User: Two sequences to start from.
Target, the ribosomal silencing factor RsfS from Verrucomicrobiae (possibly one domain of it): MVANDAMELARMCARAADDAKAENVRVYDLRGMSSLTDFMVVCTGLSVPHLRAVIRELEEAVREKAGALPTYVEDTPVALWSVVDYIDVMVHIMGQETREFYGMDTLWKDAPVVEY
Starting binder, a 69-residue minibinder: NSKKKETPEEKAARLAKIEAMKKELGEILEMMEAKLKAAGLTEEEFILSFVKPFAGPIIRLIKALEAMN

The two are predicted to dock like this:
Amino acid sequence: MVANDAMELARMCARAADDAKAENVRVYDLRGMSSLTDFMVVCTGLSVPHLRAVIRELEEAVREKAGALPTYVEDTPVALWSVVDYIDVMVHIMGQETREFYGMDTLWKDAPVVEY
Amino acid sequence: NSKKKETPEEKAARLAKIEAMKKELGEILEMMEAKLKAAGLTEEEFILSFVKPFAGPIIRLIKALEAMN
């Protein structure tokens, strides 16, 4: 198994999202702050097809580089909010209005930001 | 895995993480539900737009609770 480091997995996800042209890609280190996951990657997609392209890039890159598959993938086109869940890393791909409405970045305003 | 038994301390830590996850997930869901209700969205739209993105942690919590019984 090549993906034992959750921080590196989160950085792989962030780079894959960036390669797929997702906007405002941020990685939050939630260790010691949240029980849901260790790292959360939040990024912005522009349309339903774009959100799906980001998911595909994530799955391809992470499988190739880390040998890992997500345990859950949620594509919710109506809300422009998709999730790729690797347990220790959760990736949220959101339309800009959706991201602002739910305050995803505000929720984690006190979390360290990880450079990828 | 039959090679190693969970110690009492490891079990206590696991149960504490389960309770913390239950509390945190509930708080996040309640907060976002309030935003949706203020915006006039239906209960079905709440589930589709909000609860489903956190389905991974919810499923893990449910499975952990079932294993306790």
């Amino acid at each position: 198994m090549v993906a034992n480091d959750a921080m590196e997995l989160a950085r792989m996800c962030a780079r894959a999202a960036d390669d797929a042209k997702a906007e405002n890609v941020r990685v939050y280190d939630l260790r010691g702050m949240s029980s849901l996951t260790d790292f959360m990657v939040v990024c912005t997609g522009l349309s339903v097809p774009h959100l799906r392209a980001v998911i595909r890039e994530l799955e391809e890159a992470v499988r190739e580089k880390a040998g890992a598959l997500p345990t859950y993938v949620e594509d919710t086109p109506v809300a422009l909010w998709s999730v790729v869940d690797y347990i220790d890393v959760m990736v949220h791909i959101m339309g800009q209005e959706t991201r602002e409405f739910y305050g995803m970045d505000t929720l984690w305003k006190d979390a360290p930001v990880v450079e990828y | 895995n039959s090679k190693k038994k969970e110690t009492p301390e490891e079990k206590a830590a696991r149960l504490a993480k389960i309770e913390a996850m239950k509390k945190e997930l509930g708080e996040i869901l309640e907060m976002m539900e309030a935003k949706l209700k203020a915006a006039g969205l239906t209960e079905e739209e709440f589930i589709l737009s909000f609860v489903k993105p956190f389905a991974g942690p919810i499923i893990r919590l449910i499975k952990a609770l079932e294993a306790m019984n």
Where does the binder sit?

Advisor: On a largely greasy, aromatic face of RsfS, a protein that keeps the large ribosomal subunit from joining the small one. Binder helix 1 runs from the target's S34, S35 and L36 loop to F101, Y102 and L107. There, binder E24 hydrogen-bonds to S34 and S35, while K35 and L36 pack on F101 and Y102. Binder helix 2 covers the strands: K52 pairs with target E74, P53 and F54 pack on W81, and R60 pairs with D85. The structures and outcomes alike are computed, not measured: nothing has been assayed, and every binding effect is a model's prediction.

User: Start with L36A/L41M. Binder L36 packs on target F101 and Y102; L41, in the loop, touches nothing steadily. Good or bad for predicted binding?

Advisor: Good, by a plain margin in the prediction, so both substitutions are carried forward. A36 makes no steady contact and M41 only grazes target Y102. The gain isn't explained by these contacts, and the pair can't be separated.

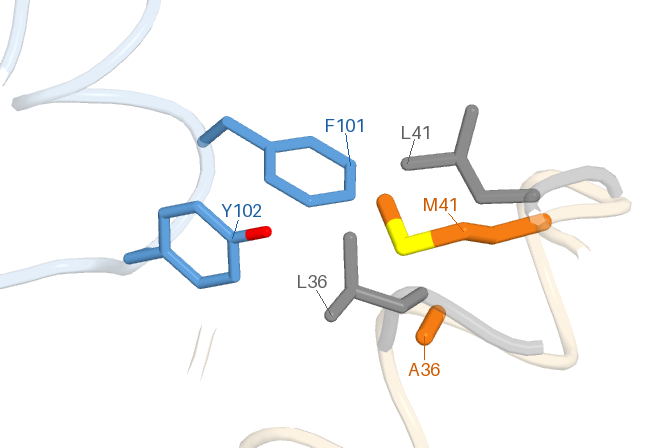
Binder L36A/L41M near target F101 and Y102, with old side chains gray, new ones orange and target residues blue. The close-ups each come from a single predicted structure, whose polar contacts are dashed; some don't hold up in repeat predictions, and the text doesn't count them.

User: Next, M32H/K35A/F54L. In the running best, M32 packs on target W81 and Y102, K35 on F101 and Y102, and F54 on L36 and W81. Quick sanity check: predicted gain, loss, or wash?

Advisor: Loss, and a large one as predicted. The running best stays. The model no longer places the binder reliably, so there are no new contacts to read. One plausible factor is that leucine lacks the aromatic ring F54 offers W81, but three changes came at once.

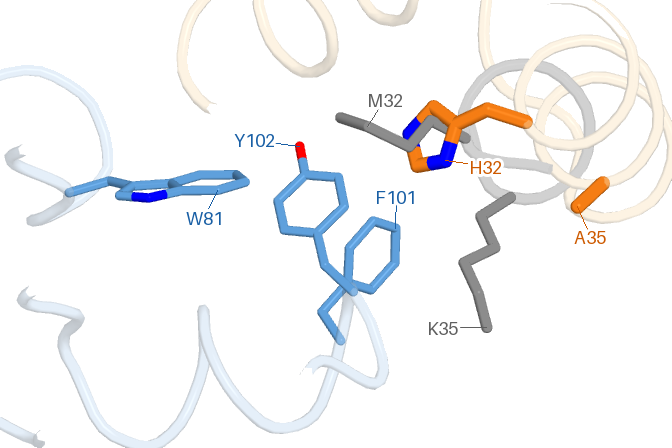
Binder M32H and K35A near target W81, F101 and Y102.

User: True or false: A39Q/F54H/R60D strengthens predicted binding to the target? A39 packs on target F101, F54 on L36 and W81, and R60 pairs with D85, packs on I87 and hydrogen-bonds to the backbone of L36.

Advisor: False; predicted binding gets much weaker, and the mutant is dropped. Its pose can't be trusted in detail. R60D probably contributes, since it swaps a positive charge for a negative one near the target's own acid, D85. The other two substitutions may matter as well.

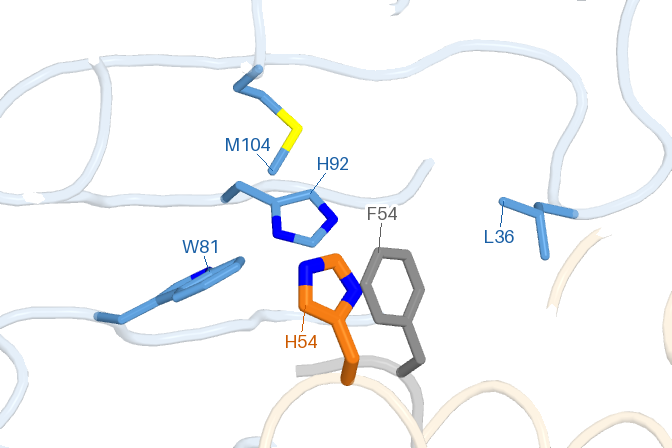
Binder F54H near target L36, W81, H92 and M104.

User: On to M21L/K52W. M21 packs on target S35 and L36, and its backbone hydrogen-bonds to S35; K52 packs on E74. Does the mutant weaken predicted binding?

Advisor: Yes, it does, plainly though not drastically in the prediction, so the running best stands. L21 still packs on S35 and L36, and W52 on E74. But the backbone hydrogen bonds from binder positions 20 and 21 to S35 disappear, as does E24's side-chain bond to S35. That lost polar anchoring may outweigh new packing by I28 on target L36 and F50 on A79.

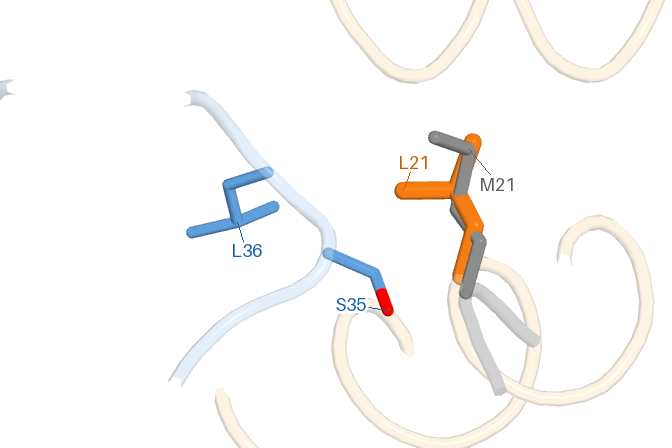
Binder M21L near target S35 and L36.

User: Does the K17S/E24D mutant bind the target less well than the running best, as predicted? K17 grazes target S35. E24 hydrogen-bonds to S34 and S35, including S35's backbone, and packs on S34 and L36.

Advisor: No, just as well, within what the prediction can tell; the running best is kept. S17 touches nothing steadily. D24 keeps its hydrogen bonds to S35 but loses S34, while I28 picks up L36 and W108. Aspartate has the same acidic group on a shorter chain, which may be why so little changes.

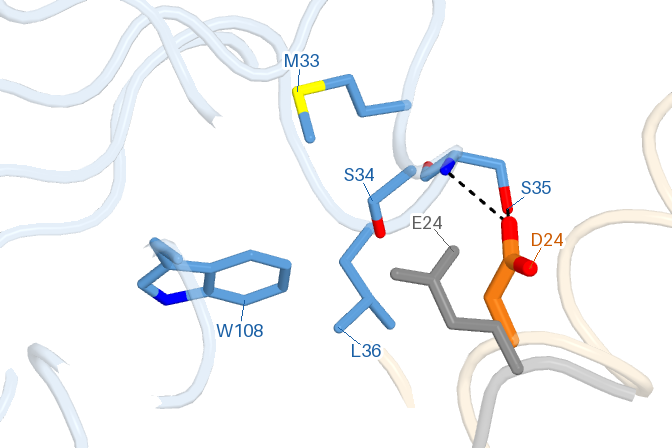
Binder E24D near target M33, S34, S35, L36 and W108.

User: Now M21Y/M41Y. M21 packs on target S35 and L36 and bonds to S35 through its backbone; M41 only grazes Y102. Does this hurt the binder's predicted binding?

Advisor: Yes, it hurts predicted binding badly, and neither substitution is kept. The model can't settle on where the binder sits. Tyrosine is bulkier than methionine and may not fit at position 21, though M41Y isn't ruled out as a cause.

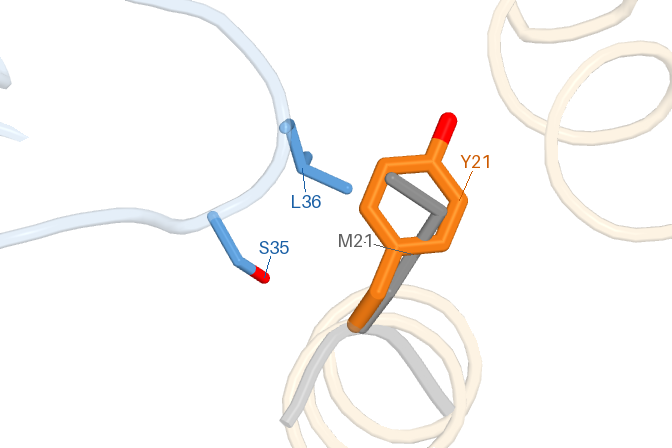
Binder M21Y near target S35 and L36.

User: K35R/A39L/K52L next. K35 packs on target F101 and Y102, A39 on F101, and K52 on E74. Good or bad for predicted binding?

Advisor: Bad, with a large predicted drop, so the running best is unchanged. No dependable pose comes out. Leucine at 52 can't offer E74 a positive charge, which is one likely cost. K35R does keep its charge, so charge at 35 is evidently not enough to rescue this combination.

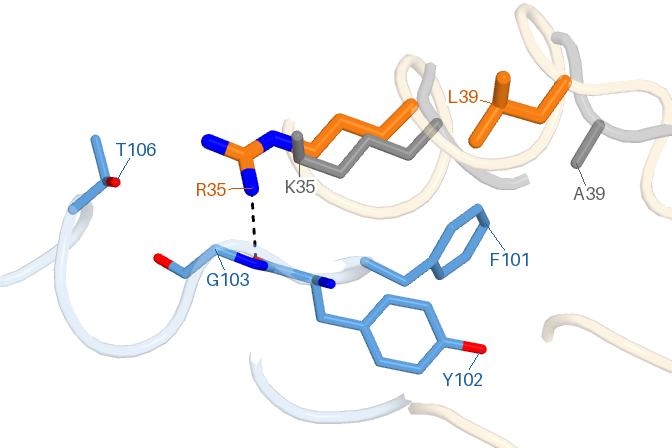
Binder K35R and A39L near target F101, Y102, G103 and T106.

User: Quick sanity check on A20L/L25K/K35D: predicted gain, loss, or wash? A20's backbone hydrogen-bonds to target S35, L25 packs on L36, and K35 packs on F101 and Y102.

Advisor: Loss, again a large one in the prediction; the mutant is set aside. The modelled placement is too uncertain to interpret. L25K puts a charge where a greasy side chain met target L36, a plausible penalty, but its share can't be split from the other two.

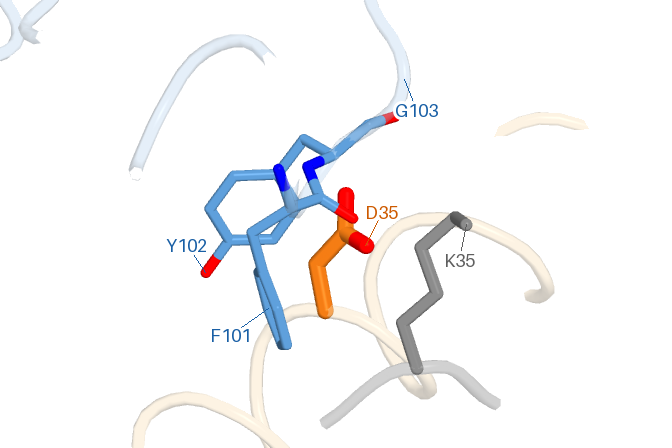
Binder K35D, laid onto the earlier design's pose, near target F101, Y102 and G103.

User: True or false: M21T/K35I/G56N strengthens predicted binding? M21 packs on target S35 and L36, with a backbone bond to S35; K35 packs on F101 and Y102; G56 lightly touches Y72 and D85.

Advisor: False; binding is predicted to be far weaker, and the running best holds. The model gives no trustworthy interface. G56N adds a side chain where glycine has none, close to the target, so crowding is possible. The other two positions are equally open to suspicion.

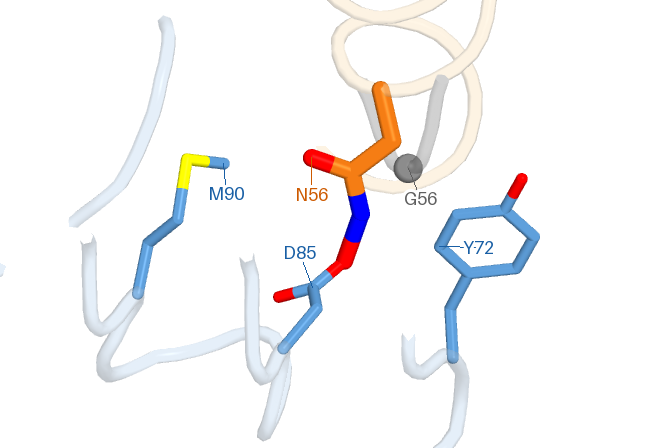
Binder G56N near target Y72, D85 and M90.

User: Does E24L/K35E/P57S weaken predicted binding? E24 hydrogen-bonds to target S34 and S35, K35 packs on F101 and Y102, and P57 packs on L36 and M90.

Advisor: Yes, it does, severely in the prediction, and none of the three is carried forward. The binder's position is left unresolved. Leucine at 24 can't form side-chain hydrogen bonds to the target's serines, which likely hurts, though the trial doesn't isolate it.

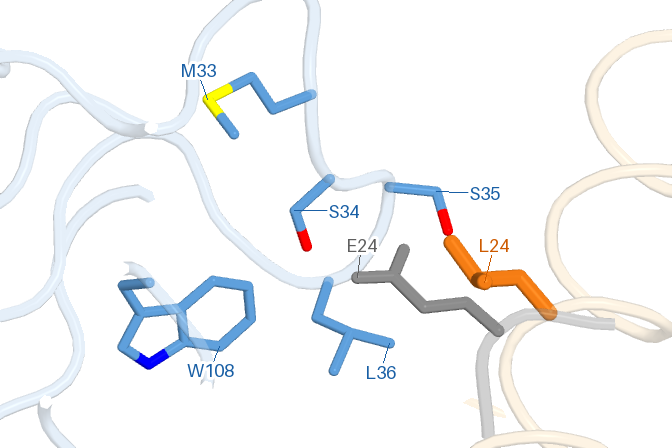
Binder E24L, laid onto the earlier design's pose, near target M33, S34, S35, L36 and W108.

User: Does the K5E/K35L mutant bind the target less well than the running best, as predicted? K5 has no steady target contact; K35 packs on F101 and Y102.

Advisor: Yes, less well, by a wide predicted margin, so the running best remains. Again the pose is unreliable. Because K5 sits away from the target, K35L is the likelier culprit: leucine can pack but lacks lysine's charged end. K5E could still matter indirectly.

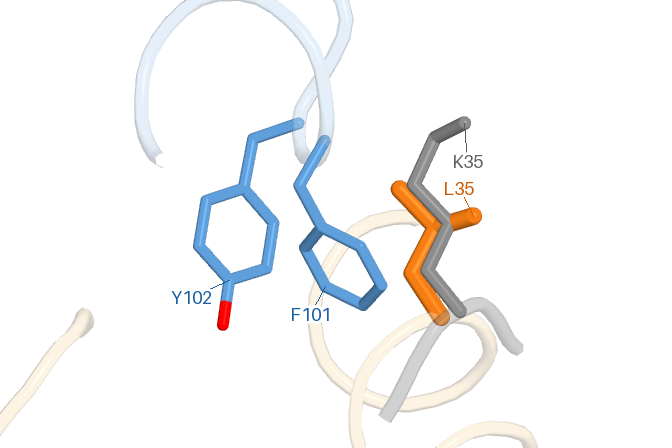
Binder K35L near target F101 and Y102.

User: Consider E24T/K52H/R60W. E24 hydrogen-bonds to target S34 and S35, K52 packs on E74, and R60 pairs with D85 while packing on I87. Does this hurt the binder's predicted binding?

Advisor: Yes, it hurts predicted binding heavily, and the mutant is rejected. No believable arrangement of the two chains emerges. Tryptophan can't replace arginine's charge opposite D85, a reasonable part of the explanation, but three contact residues changed together.

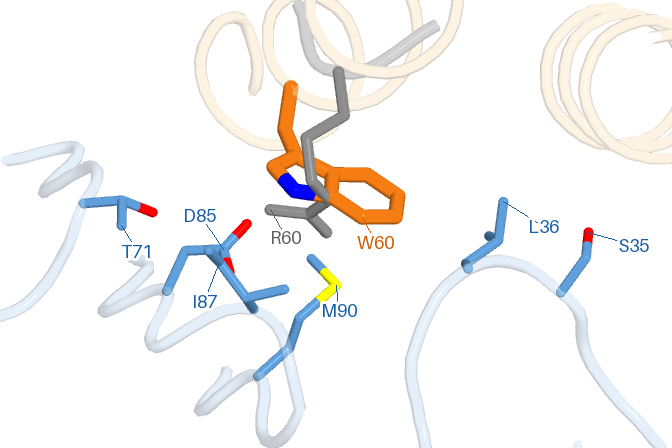
Binder R60W, laid onto the earlier design's pose, near target S35, L36, T71, D85, I87 and M90.

User: M32Y/A55W/R60L: good or bad for predicted binding? M32 packs on target W81 and Y102, A55 on Y72, and R60 pairs with D85 and packs on I87.

Advisor: Bad, a plain predicted loss, and the running best stays in place. Y32 packs on Y102 and L107 and hydrogen-bonds to Y102's backbone, but gives up W81. W55 finds no steady contact. L60 packs on Y72 and, being uncharged, loses the salt bridge to D85, which may account for some of the drop.

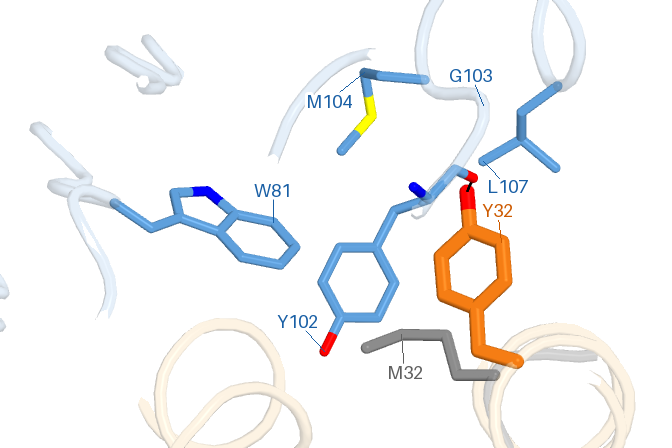
Binder M32Y near target W81, Y102, G103, M104 and L107.

User: Quick sanity check on E24L/L25F: predicted gain, loss, or wash? E24 hydrogen-bonds to target S34 and S35; L25 packs on L36.

Advisor: Loss, and a large one by the prediction; both substitutions are discarded. The model offers no firm pose. As with any leucine at 24, the side-chain hydrogen bonds to the serines can't form. Phenylalanine's extra bulk at 25 might also be at fault.

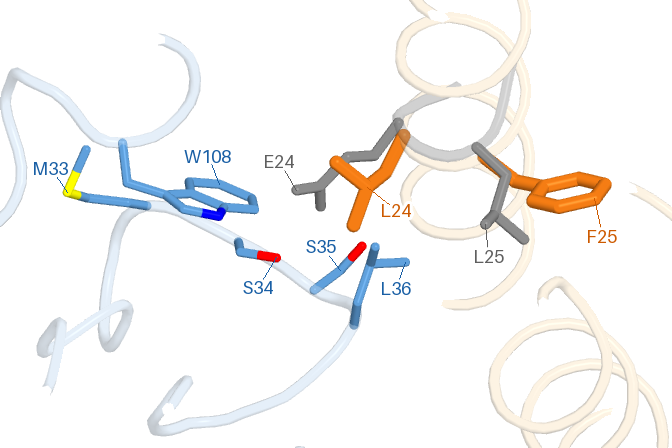
Binder E24L/L25F, laid onto the earlier design's pose, near target M33, S34, S35, L36 and W108.

User: True or false: M21S/K35Y/P53Y strengthens predicted binding? M21 packs on target S35 and L36 with a backbone bond to S35, K35 packs on F101 and Y102, and P53 packs on W81.

Advisor: False; predicted binding gets weaker, plainly, so the running best is retained. Yet Y53 packs on M40, W81, M104 and W108 and hydrogen-bonds to W108, while Y35 hydrogen-bonds to the backbone of F101 and G103. Against that, S21 only grazes L36, and the backbone bonds from 20 and 21 to S35 are gone. Serine is probably too small to replace methionine's packing.

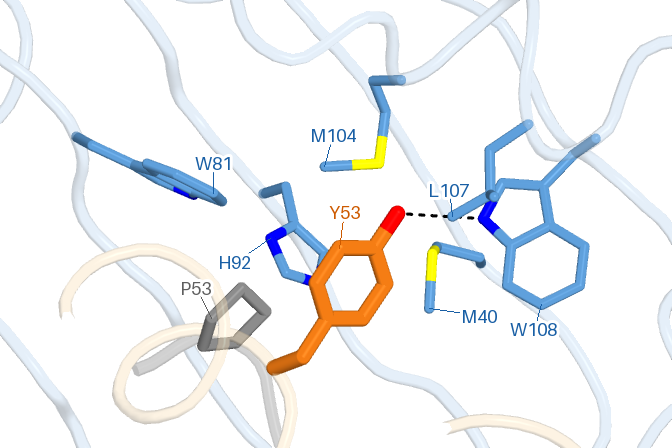
Binder P53Y near target M40, W81, H92, M104, L107 and W108, with the old binder laid onto the new pose.

User: Does M31R/A34G/I47E weaken predicted binding? M31 grazes target Y102 and L107; A34 and I47 have no steady contact.

Advisor: No, it strengthens it, by a large predicted margin. All three substitutions join the running best. R31 merely grazes T106 and L107, and positions 34 and 47 still touch nothing. Elsewhere, K17 gains a hydrogen bond to S35's backbone, M41 packs on F101 and P53 on T76, while L25 loses its packing on L36, K35 on Y102 and A55 on Y72. These modest shifts don't explain so big a gain.

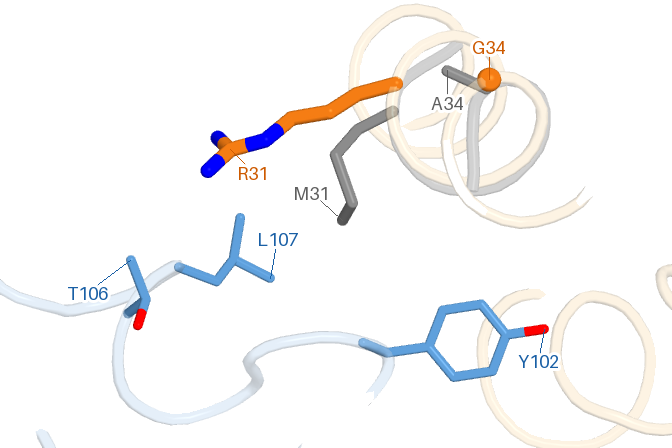
Binder M31R/A34G near target Y102, T106 and L107.

User: Does the A20T/E24P/L25N mutant bind the target less well than this new running best, as predicted? A20's backbone bonds to target S35, E24 hydrogen-bonds to S34 and S35, and L25 now just grazes L36.

Advisor: Yes, less well, with a large predicted loss, so the mutant goes no further. The binder can't be placed with any confidence. Proline tends to break helices, and position 24 is inside helix 1, so E24P is a strong suspect, though not an isolated one.

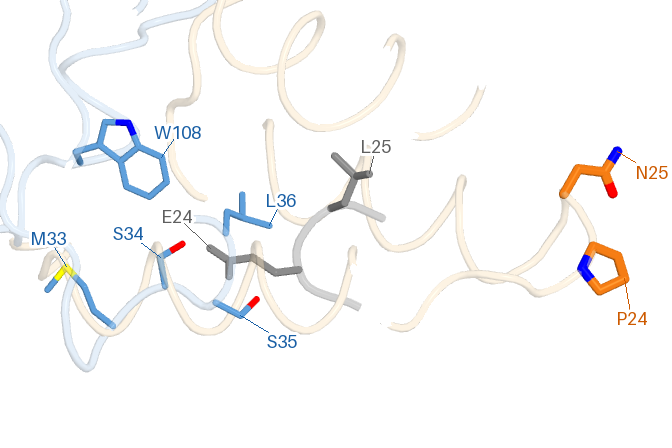
Binder E24P/L25N, laid onto the earlier design's pose, near target M33, S34, S35, L36 and W108.

User: And S49W/F50I/K52I? S49 hydrogen-bonds to target Y102, F50 packs on W81 and Y102, and K52 packs on and pairs with E74. Does this hurt the binder's predicted binding?

Advisor: Yes, it hurts predicted binding greatly, and the running best is left as it was. The modelled interface isn't dependable. Isoleucine at 52 can't keep the salt bridge to E74, a probable cost, but the changes at 49 and 50 could each contribute.

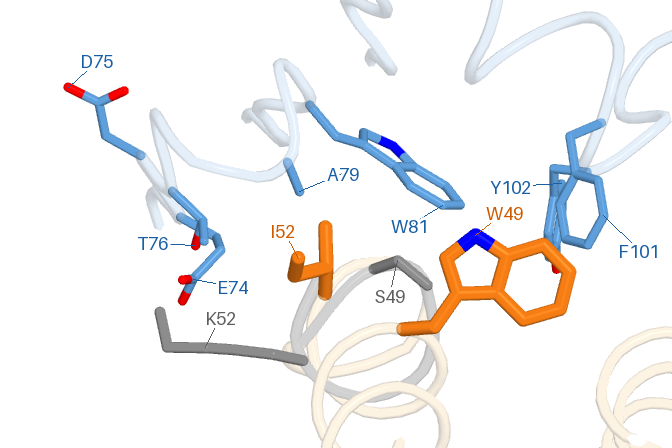
Binder K52I/S49W near target E74, D75, T76, A79, W81, F101 and Y102.

User: So which design finishes on top?

Advisor: The one carrying L36A, L41M, M31R, A34G and I47E, predicted to bind far better than the start.
Final binder: NSKKKETPEEKAARLAKIEAMKKELGEILERMEGKAKAAGMTEEEFELSFVKPFAGPIIRLIKALEAMN

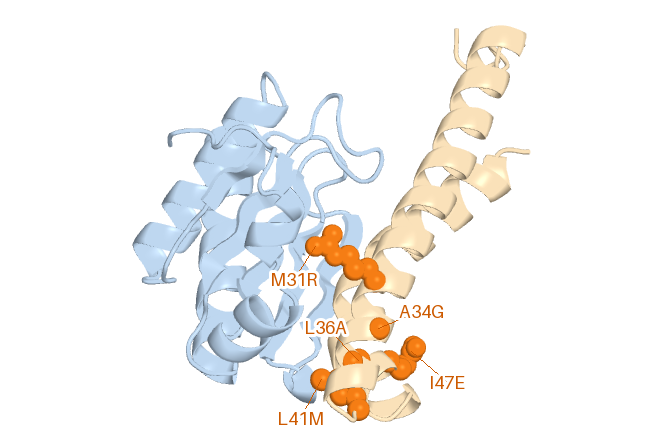
The whole final complex, target pale blue and binder pale orange, with the side chains that differ from the start as orange spheres.

User: What does this target seem to want from a binder?

Advisor: Near target S34 and S35, the predictions favor an acid at binder position 24: aspartate is tolerated, while leucine, threonine and proline all appear in mutants with large losses. They also favor keeping A20 and M21, whose backbones bond to S35; every mutant changing M21 is predicted to be worse.

Against F101 and Y102, they favor lysine at 35. All seven replacements tried there come with losses, and K35L is the nearest to an isolated case. M32, A39, S49 and F50 also serve this aromatic patch, and no mutant altering them improves.

On the strands, they favor a positive charge at 52 for E74, aromatic F54 against W81, and greasy P57 beside M90. R60 is best left alone too, although its pairing with D85 is absent from the final interface, so that contact may not be the whole reason.

What to avoid, on these predictions, is trading charged or hydrogen-bonding contact residues for greasy ones, or judging a mutant by contact gains alone: P53Y comes with many, in a mutant that still loses. The improvements came instead from positions with little or no lasting contact, for reasons the contacts don't show. Most substitutions were tried in groups, so the blame at any single position remains tentative.